Minibinder variants against the transcriptional repressor NrdR

The target is the transcriptional repressor NrdR from Mycobacteriaceae: METAVLAVVKRSGVTEPFSREKVIKGVRRACQGRQVDDDALNLLAQQVEDAVRAAGSPEVPSNEVGLAILGPLRDLDEVAYLRFASVYRSFSSAADFEREIEALRAHRGVSSA

The starting minibinder: EEEEESKAEQLFRIADEFLERLAERNPEKAEEFKRKAKKMRENNEDEEDIKFFLADLILAVLD

Predicted starting complex, target first:
């Protein structure tokens, strides 16, 4: 039951209410130039909220919200996923990007086997 | 000269590595990315936009 207020704890220690709009806003930037419609973004935000609430805690670290975005975003658009991951995981080397792309290829291969 | 390379310059150095690799396979595409990288450097685009650019570039190289 969705009766509890869900709070997101930022790295600064500041807390704020969970917001599907903020999730959509953060993901929409990564989707610039991609064929991702608002219905897909709304579904993604719902999936993220559901995953975060499933932990049962009234507070969730912002890091955990970002982790919850990665899976649904990868399924939605691989380019948007890699863009988002590069910022979220603070990629700083060529190896970081290659490792993530190899994971995308392995995920793709599993689903097409 | 700078005592420490900026984050943006580090990211563009990564981009240069992949641009060389892309040029071996697809020179026209590599030229498009080179022009975009030059423009981004001139405009001092922020770190996140450069990472988005890198994601696009590296996918093109590894495709």
């Amino acid at each position: 039951m969705e009766t509890a207020v869900l709070a997101v704890v930022k790295r600064s220690g500041v807390t704020e209410p969970f917001s599907r709009e903020k999730v959509i806003k953060g993901v929409r930037r990564a989707c610039q130039g991609r064929q991702v419609d608002d219905d897909a973004l709304n579904l993604l935000a719902q999936q993220v909220e559901d995953a975060v609430r499933a932990a049962g805690s009234p507070e969730v670290p912002s890091n955990e919200v970002g982790l919850a975005i990665l899976g649904p975003l990868r399924d939605l658009d691989e380019v948007a996923y890699l863009r988002f991951a590069s910022v979220y995981r603070s990629f700083s080397s060529a190896a970081d990007f290659e490792r993530e792309i190899e994971a995308l290829r392995a995920h793709r291969g599993v689903s097409s086997a | 000269e700078e005592e420490e390379e900026s984050k943006a310059e580090q990211l563009f150095r990564i981009a240069d590595e992949f641009l060389e690799r892309l040029a071996e396979r697809n020179p026209e595409k590599a030229e498009e990315f080179k022009r975009k990288a030059k423009k981004m450097r001139e405009n001092n685009e922020d770190e996140e936009d450069i990472k988005f650019f890198l994601a696009d570039l590296i996918l093109a190289v590894l495709d």

Every structure here is modelled, and every effect on binding is a computed judgment of the modelled interface, not a measurement.

The first variant, F52->W in the binder's third helix, is predicted to impair binding. The original phenylalanine lies against target residues R29, A30, R83 and V87, whereas with tryptophan the binder cannot be placed on the target with confidence. The larger double ring is probably too much for a site bounded by these residues. The starting design remains the current lead.

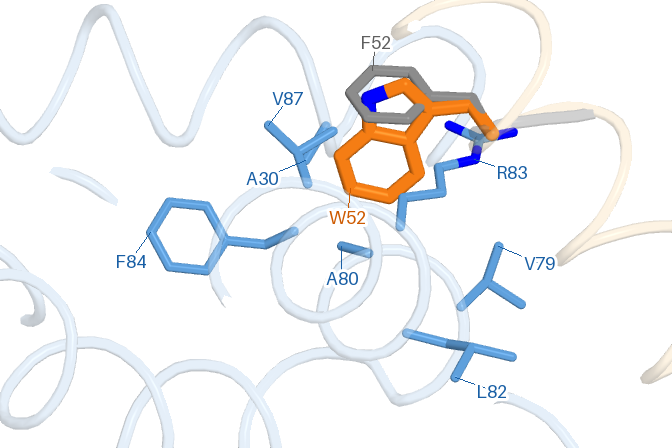
F52->W laid onto the earlier design's pose near target A30, R83 and V87, with the old side chain gray, the new one orange and target residues blue. These views use one predicted model apiece and draw its polar contacts as dashes; some don't hold up in repeat predictions, and the text doesn't count them.

K7->H + I14->Y, both in the binder's first helix, is predicted to impair binding. Before the replacements, K7 has no lasting contact with the target and I14 rests against target S93 and A94. Afterwards there is no reliable binding pose. A long aromatic side chain may fit poorly where isoleucine sits close to two small residues, but this variant cannot separate the two replacements. Neither is kept.

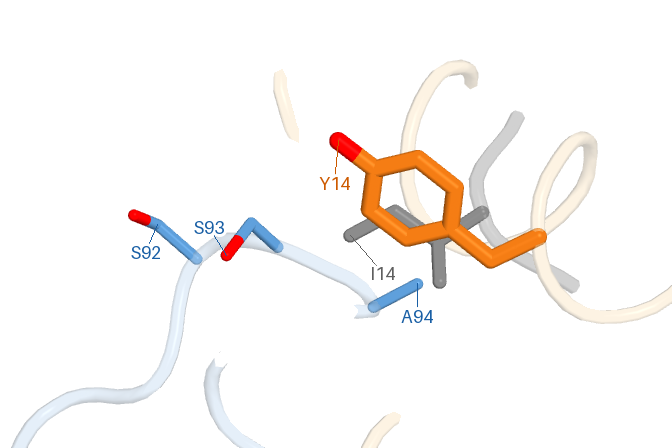
I14->Y beside target S92, S93 and A94.

With E48->D + I58->F, binding is predicted to improve. Both positions are in the third helix. The shorter aspartate keeps the salt bridge to target R29 and the contact with V87, giving up only the glutamate's packing against R29. At binder position 58, isoleucine touches target F97 and I101, while phenylalanine spreads across A94, F97 and E98. Binder L62 also reaches target E98, and binder D63 gains a salt bridge to R108. A broad ring plausibly covers this stretch of target helix better, though the credit belongs to the pair. This variant becomes the current lead.

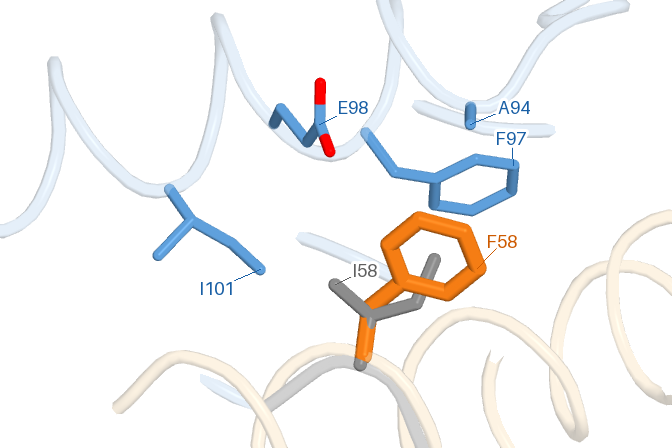
I58->F among target A94, F97, E98 and I101.

L11->M, in the first helix, is predicted to impair binding severely. The leucine only grazes target F91, and the methionine makes no consistent contact. More changes elsewhere: binder F58 loses target A94 and E98, and binder L59 loses I101, although D48 gains packing against target R29 and L62 against R105. L11 may help hold the binder's helices in position, a job that flexible methionine could do less well. Leucine stays.

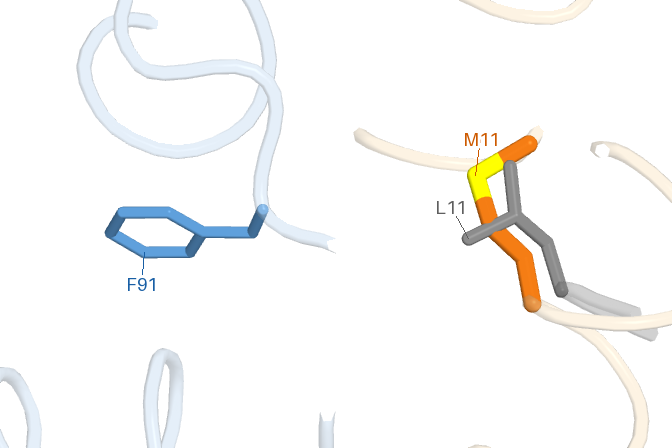
L11->M next to target F91.

Predicted binding is essentially unchanged by E28->K. This position is in the binder's second helix, and neither side chain engages the target, which probably explains why reversing the charge matters so little. The current lead stands.

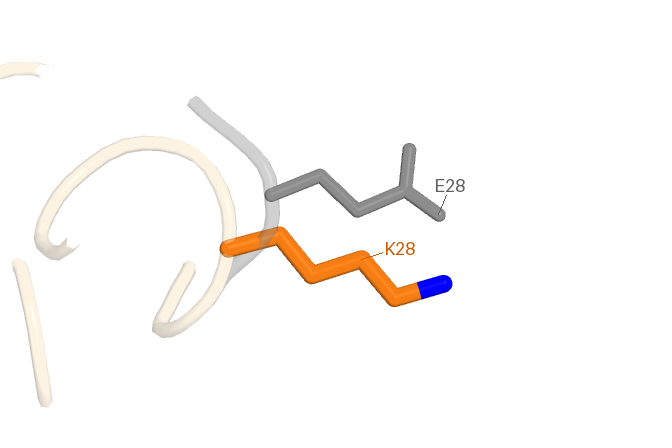
E28->K, with no target residue near enough to be drawn.

F52->I is predicted to leave binding about where it is. Isoleucine keeps the phenylalanine's contacts with target R29 and R83 but loses A30 and V87. Around it, binder I14 gains target S92, F18 gains F97, and K51 forms a backbone hydrogen bond with S86. Meanwhile binder F58, L59 and L62 lose target A94, I101 and E98, respectively. Gains and losses seem to cancel, and the replacement is not adopted here.

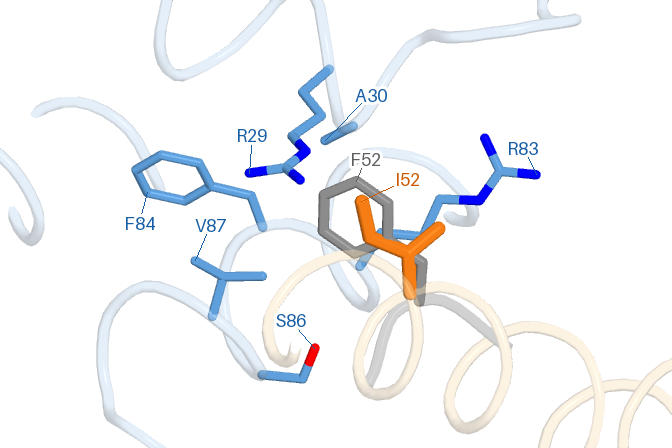
F52->I with target R29, A30, R83 and V87.

For K7->L + A55->L, the prediction is that binding is greatly impaired. In the current lead, binder K7 just brushes target S92, while A55, in the middle of the third helix, sits against target L82 and R83. The variant has no dependable pose. An alanine in so central a spot may be what lets the helix lie close, and leucine could prop it away, but a contribution from K7->L cannot be excluded. Both are dropped.

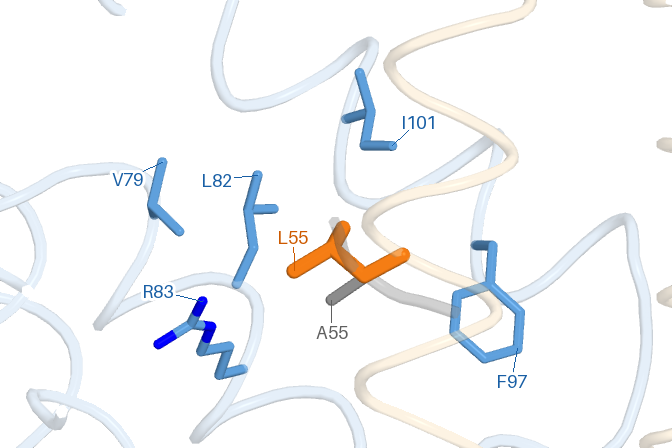
A55->L facing target V79, L82, R83, F97 and I101.

K7->H + D63->E is predicted to impair binding. Histidine loses the lysine's faint contact with target S92. At the binder's C-terminus, the salt bridge from D63 to target R108 disappears, and the longer glutamate only skims R105. Binder L62 also loses target E98. Keeping the charge does not keep the ion pair, which may account for part of the decline, although the replacements are not tested apart. The current lead is unchanged.

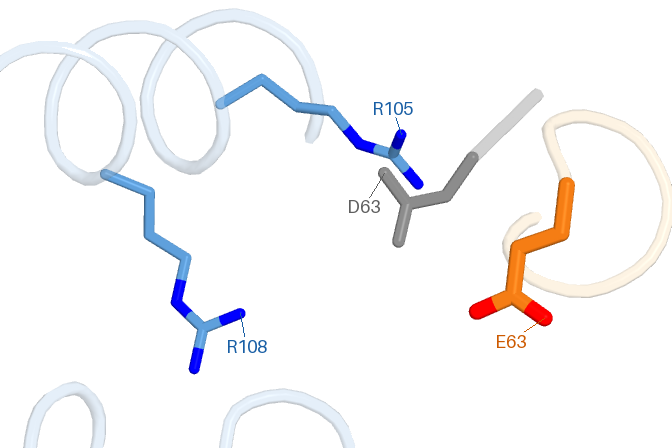
D63->E near target R105 and R108.

The replacement K51->L, in the third helix, is predicted to improve binding. Lysine lies against target S86 and V87, and leucine keeps both while also reaching F91. With a valine and a phenylalanine as neighbours, this site probably suits a branched hydrocarbon better than a chain ending in a positive charge. Binder F18 gains target F97 as well. The improvement comes even though binder F58 loses A94, and L62 loses both E98 and its backbone hydrogen bond to R105. The variant takes over as the current lead.

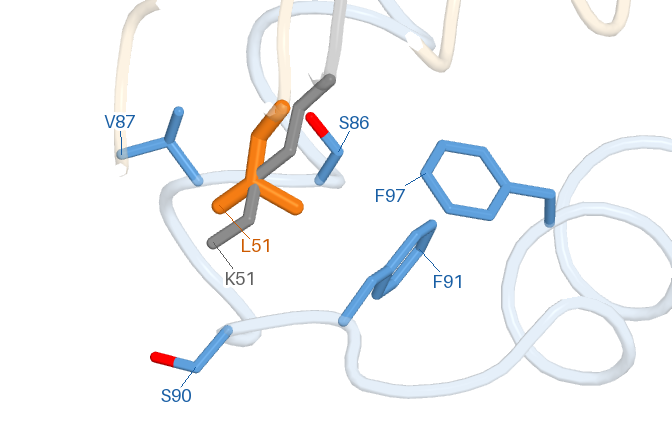
K51->L with target S86, V87, S90, F91 and F97.

D48->S + D49->W makes no appreciable difference to predicted binding. Serine keeps the aspartate's contact with target V87 and adds a hydrogen bond to R29. At binder position 49, the salt bridge to R29 gives way to a tryptophan lying against target R29 and Q32. Arginine can accept a hydrogen-bonding or aromatic partner as well as an acid, so this looks like an even trade. The aspartates are retained.

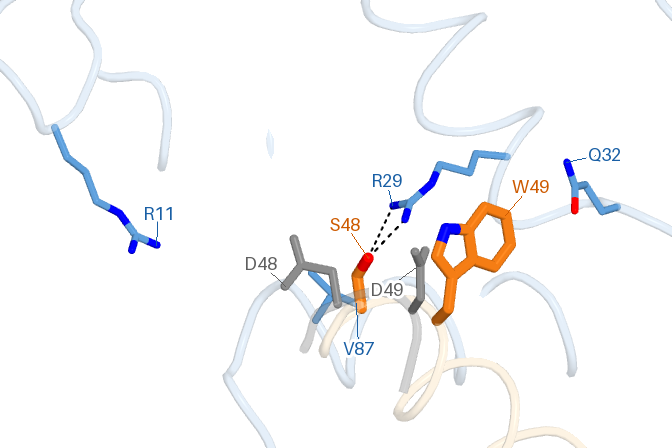
D48->S + D49->W around target R29, Q32 and V87.

F52->I is tried again, now beside L51, and is predicted to improve binding. Isoleucine holds target R29, R83 and V87, losing only A30 from the phenylalanine's contacts. Binder K7 gains a hydrogen bond to the backbone of target F91, while binder L59 loses I101. The same replacement was neutral when position 51 was lysine, and in that setting it lost V87. The neighbouring leucine may let the smaller side chain settle more snugly, so its value seems to depend on context. I52 is carried into the current lead.

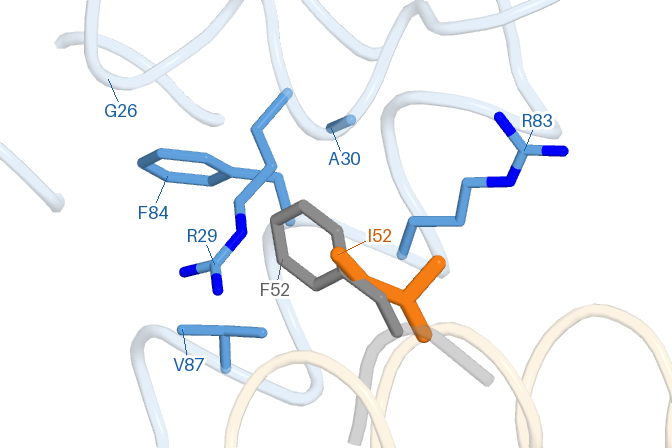
F52->I among target R29, A30, R83 and V87.

F18->Y, in the first helix, has little effect on predicted binding. Phenylalanine touches target A94 and F97. Tyrosine keeps A94, leaves F97 and forms a hydrogen bond to E98, while the salt bridge from binder R21 to that same glutamate is lost. Binder L51 gains target F97, L59 regains I101, and F58 exchanges I101 for A94. The hydroxyl appears to substitute for an existing polar contact without adding much, and F18 stays.

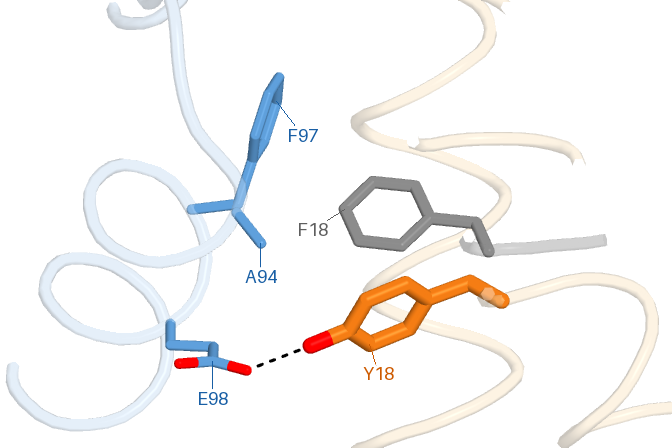
F18->Y beside target A94, F97 and E98.

With Q10->R, binding is predicted to stay about the same. The glutamine, in the binder's first helix, has no regular partner on the target, and the longer arginine reaches S92. Touching a small polar loop residue probably buries too little surface to matter. The replacement is not kept.

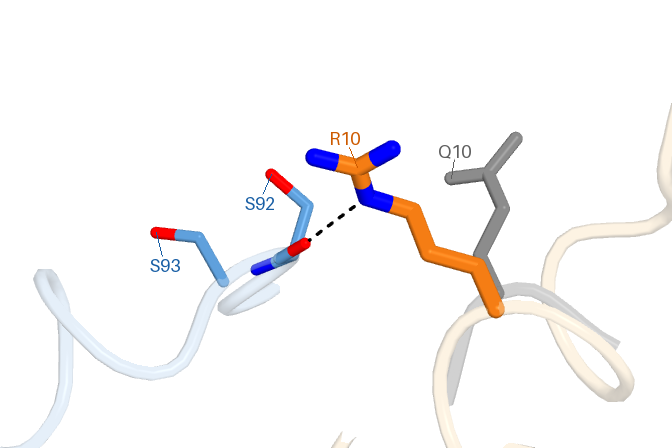
Q10->R near target S92 and S93.

L59->F + D63->S is predicted to improve binding. Leucine, late in the third helix, touches target V79 and L82, and phenylalanine extends that reach to E78 and L104. D63 no longer has a stable target contact in the current lead, and the serine lightly touches I101, R105 and R108. Binder F58 regains target A94, and L62 recovers its backbone hydrogen bond to R105. On the first helix, F18 loses target A94 and F97, and R21 loses its salt bridge to E98. Fuller coverage of a largely hydrophobic patch is a plausible cause of the gain, but neither replacement is tested alone. Both enter the current lead.

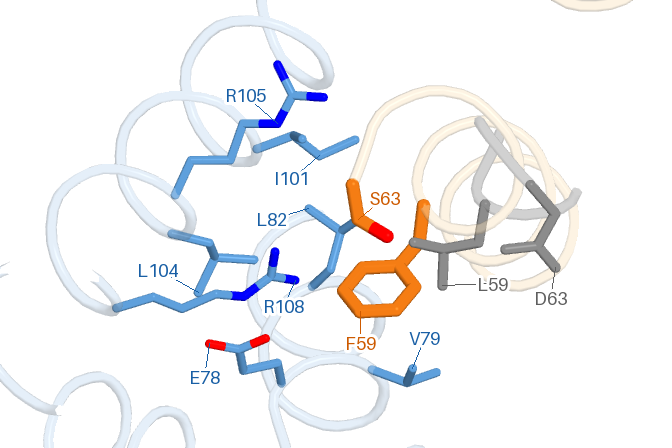
L59->F + D63->S with target E78, V79, L82, I101, L104, R105 and R108.

The pair Q10->R + R41->K is predicted to impair binding. R10 makes only a glancing contact with target S92, where the glutamine made none, and binder position 41, in the second helix, stays clear of the target with either side chain. Binder K7 gains a hydrogen bond to the backbone of target S90, and I52 gains V87. These contacts do not explain the decline. The pair is set aside.

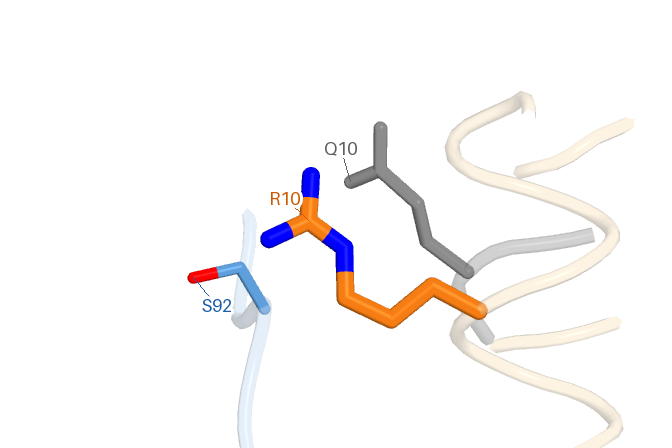
Q10->R beside target S92.

E1->S + Q10->R leaves predicted binding much as it is. The binder's first residue is out of contact before and after, while R10 now forms a hydrogen bond to the backbone of target S92. An exposed hydrogen bond competes with water and may be worth little. Since Q10->R is tolerated here and on its own, R41->K is the likelier source of the previous decline, though that is not shown directly. The current lead holds.

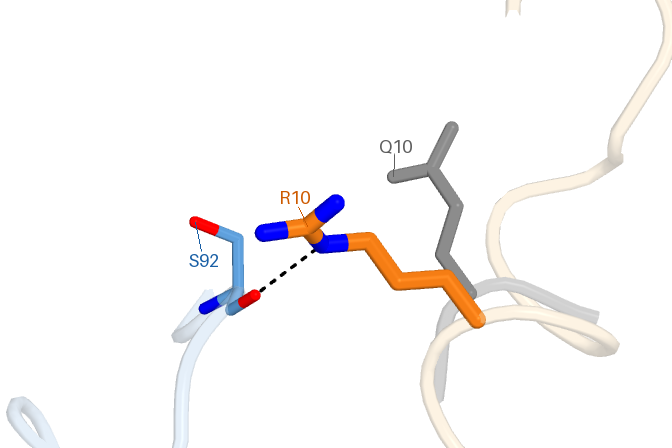
Q10->R with target S92.

Binding is predicted to be impaired by F59->T + L62->E. Threonine only brushes target V79 and L82, and loses the phenylalanine's contacts with E78 and L104. Glutamate forms a salt bridge with target R105, in place of the leucine's packing against I101 and its backbone hydrogen bond to R105. Binder F18 and R21 recover their earlier contacts, while F58 loses target A94. The ion pairs apparently cannot repay the lost hydrophobic cover, although the cost cannot be divided between the two replacements. F59 and L62 stay.

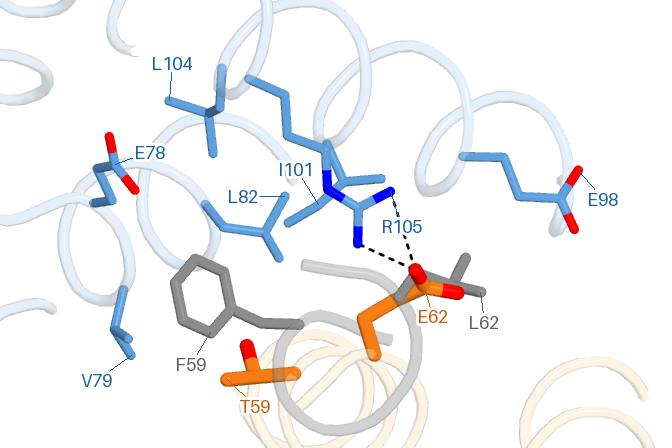
F59->T + L62->E facing target V79, L82, I101, L104 and R105.

A55->F + S63->Y is predicted to impair binding drastically. In the current lead, the alanine fits against target L82 and R83, and the serine sits lightly by I101, R105 and R108. With both aromatic side chains present, no trustworthy pose emerges. This echoes the variant containing A55->L and strengthens the inference that position 55 has little spare room, though each enlargement comes with a second replacement. Neither is carried forward.

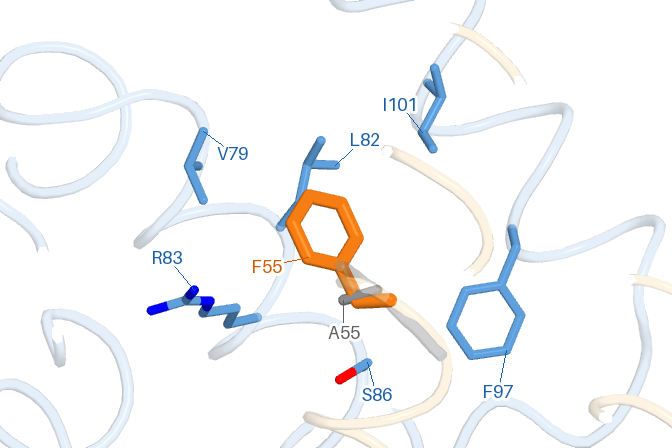
A55->F among target V79, L82, R83, S86, F97 and I101.

F18->Y, repeated on the lead that now carries F59 and S63, is predicted to impair binding. F18 has no persistent target contact in this design, whereas tyrosine touches A94 and forms a hydrogen bond to E98. Binder K7 gains a hydrogen bond to the backbone of target S90, I52 gains V87 and L62 gains E98, but F59 loses L82. Engaging the first helix may shift the binder enough to loosen F59. In neither setting does the tyrosine's hydrogen bond bring a predicted benefit, and F18 is kept.

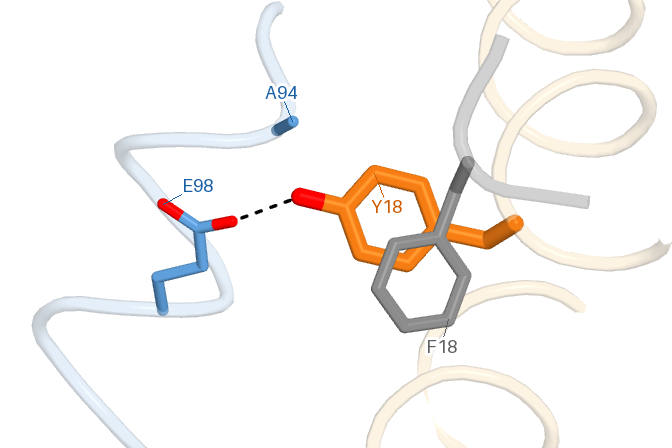
F18->Y next to target A94 and E98.

The best design carries E48->D + K51->L + F52->I + I58->F + L59->F + D63->S. It has a confidently modelled interface and is predicted to bind far better than the starting design.

Its sequence: EEEEESKAEQLFRIADEFLERLAERNPEKAEEFKRKAKKMRENNEDEDDILIFLADLFFAVLS

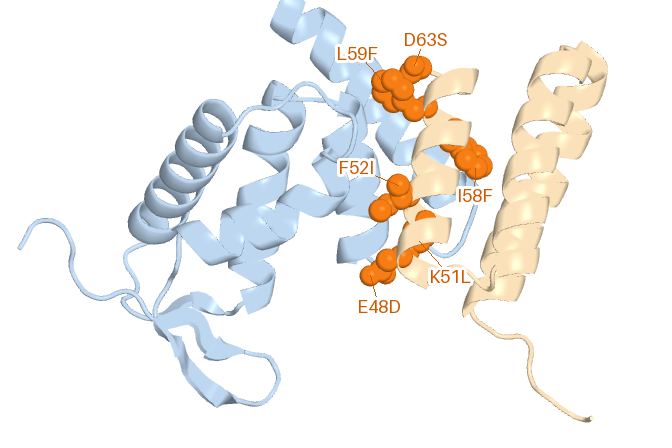
The whole final complex, with the target pale blue, the binder pale orange and side chains that differ from the start as orange spheres.

Against this surface of NrdR, the predictions favor a binder whose third helix carries the interface with closely fitted hydrophobic side chains. They favor leucine at binder position 51, against target S86, V87 and F91, and beside it isoleucine at 52, against R29 and R83. The best design places L54 on target F97 and a small alanine at 55 against L82 and R83. Further along, F58 covers target A94, F97 and E98, F59 covers E78, V79, L82 and L104, and L62 rests on I101. Both phenylalanines arrived in paired replacements, so their individual worth is inferred.

Acidic residues meet the target's arginines, with binder D46, D48 and D49 pairing with R29 and D56 with R83, although serine and tryptophan together are tolerated at 48 and 49. Position 63 does not need an acid in the best design. The first helix contributes I14 against target S93 and A94, and is best left with leucine at 11.

The predictions disfavor tryptophan at binder position 52 and methionine at 11. On the evidence of paired replacements, they also disfavor bulk at 55, tyrosine at 14, and polar side chains at 59 and 62. Extra hydrogen bonds from positions 10 and 18 bring no predicted gain, and a replacement that is neutral in one design can be predicted to help or hurt once other positions change.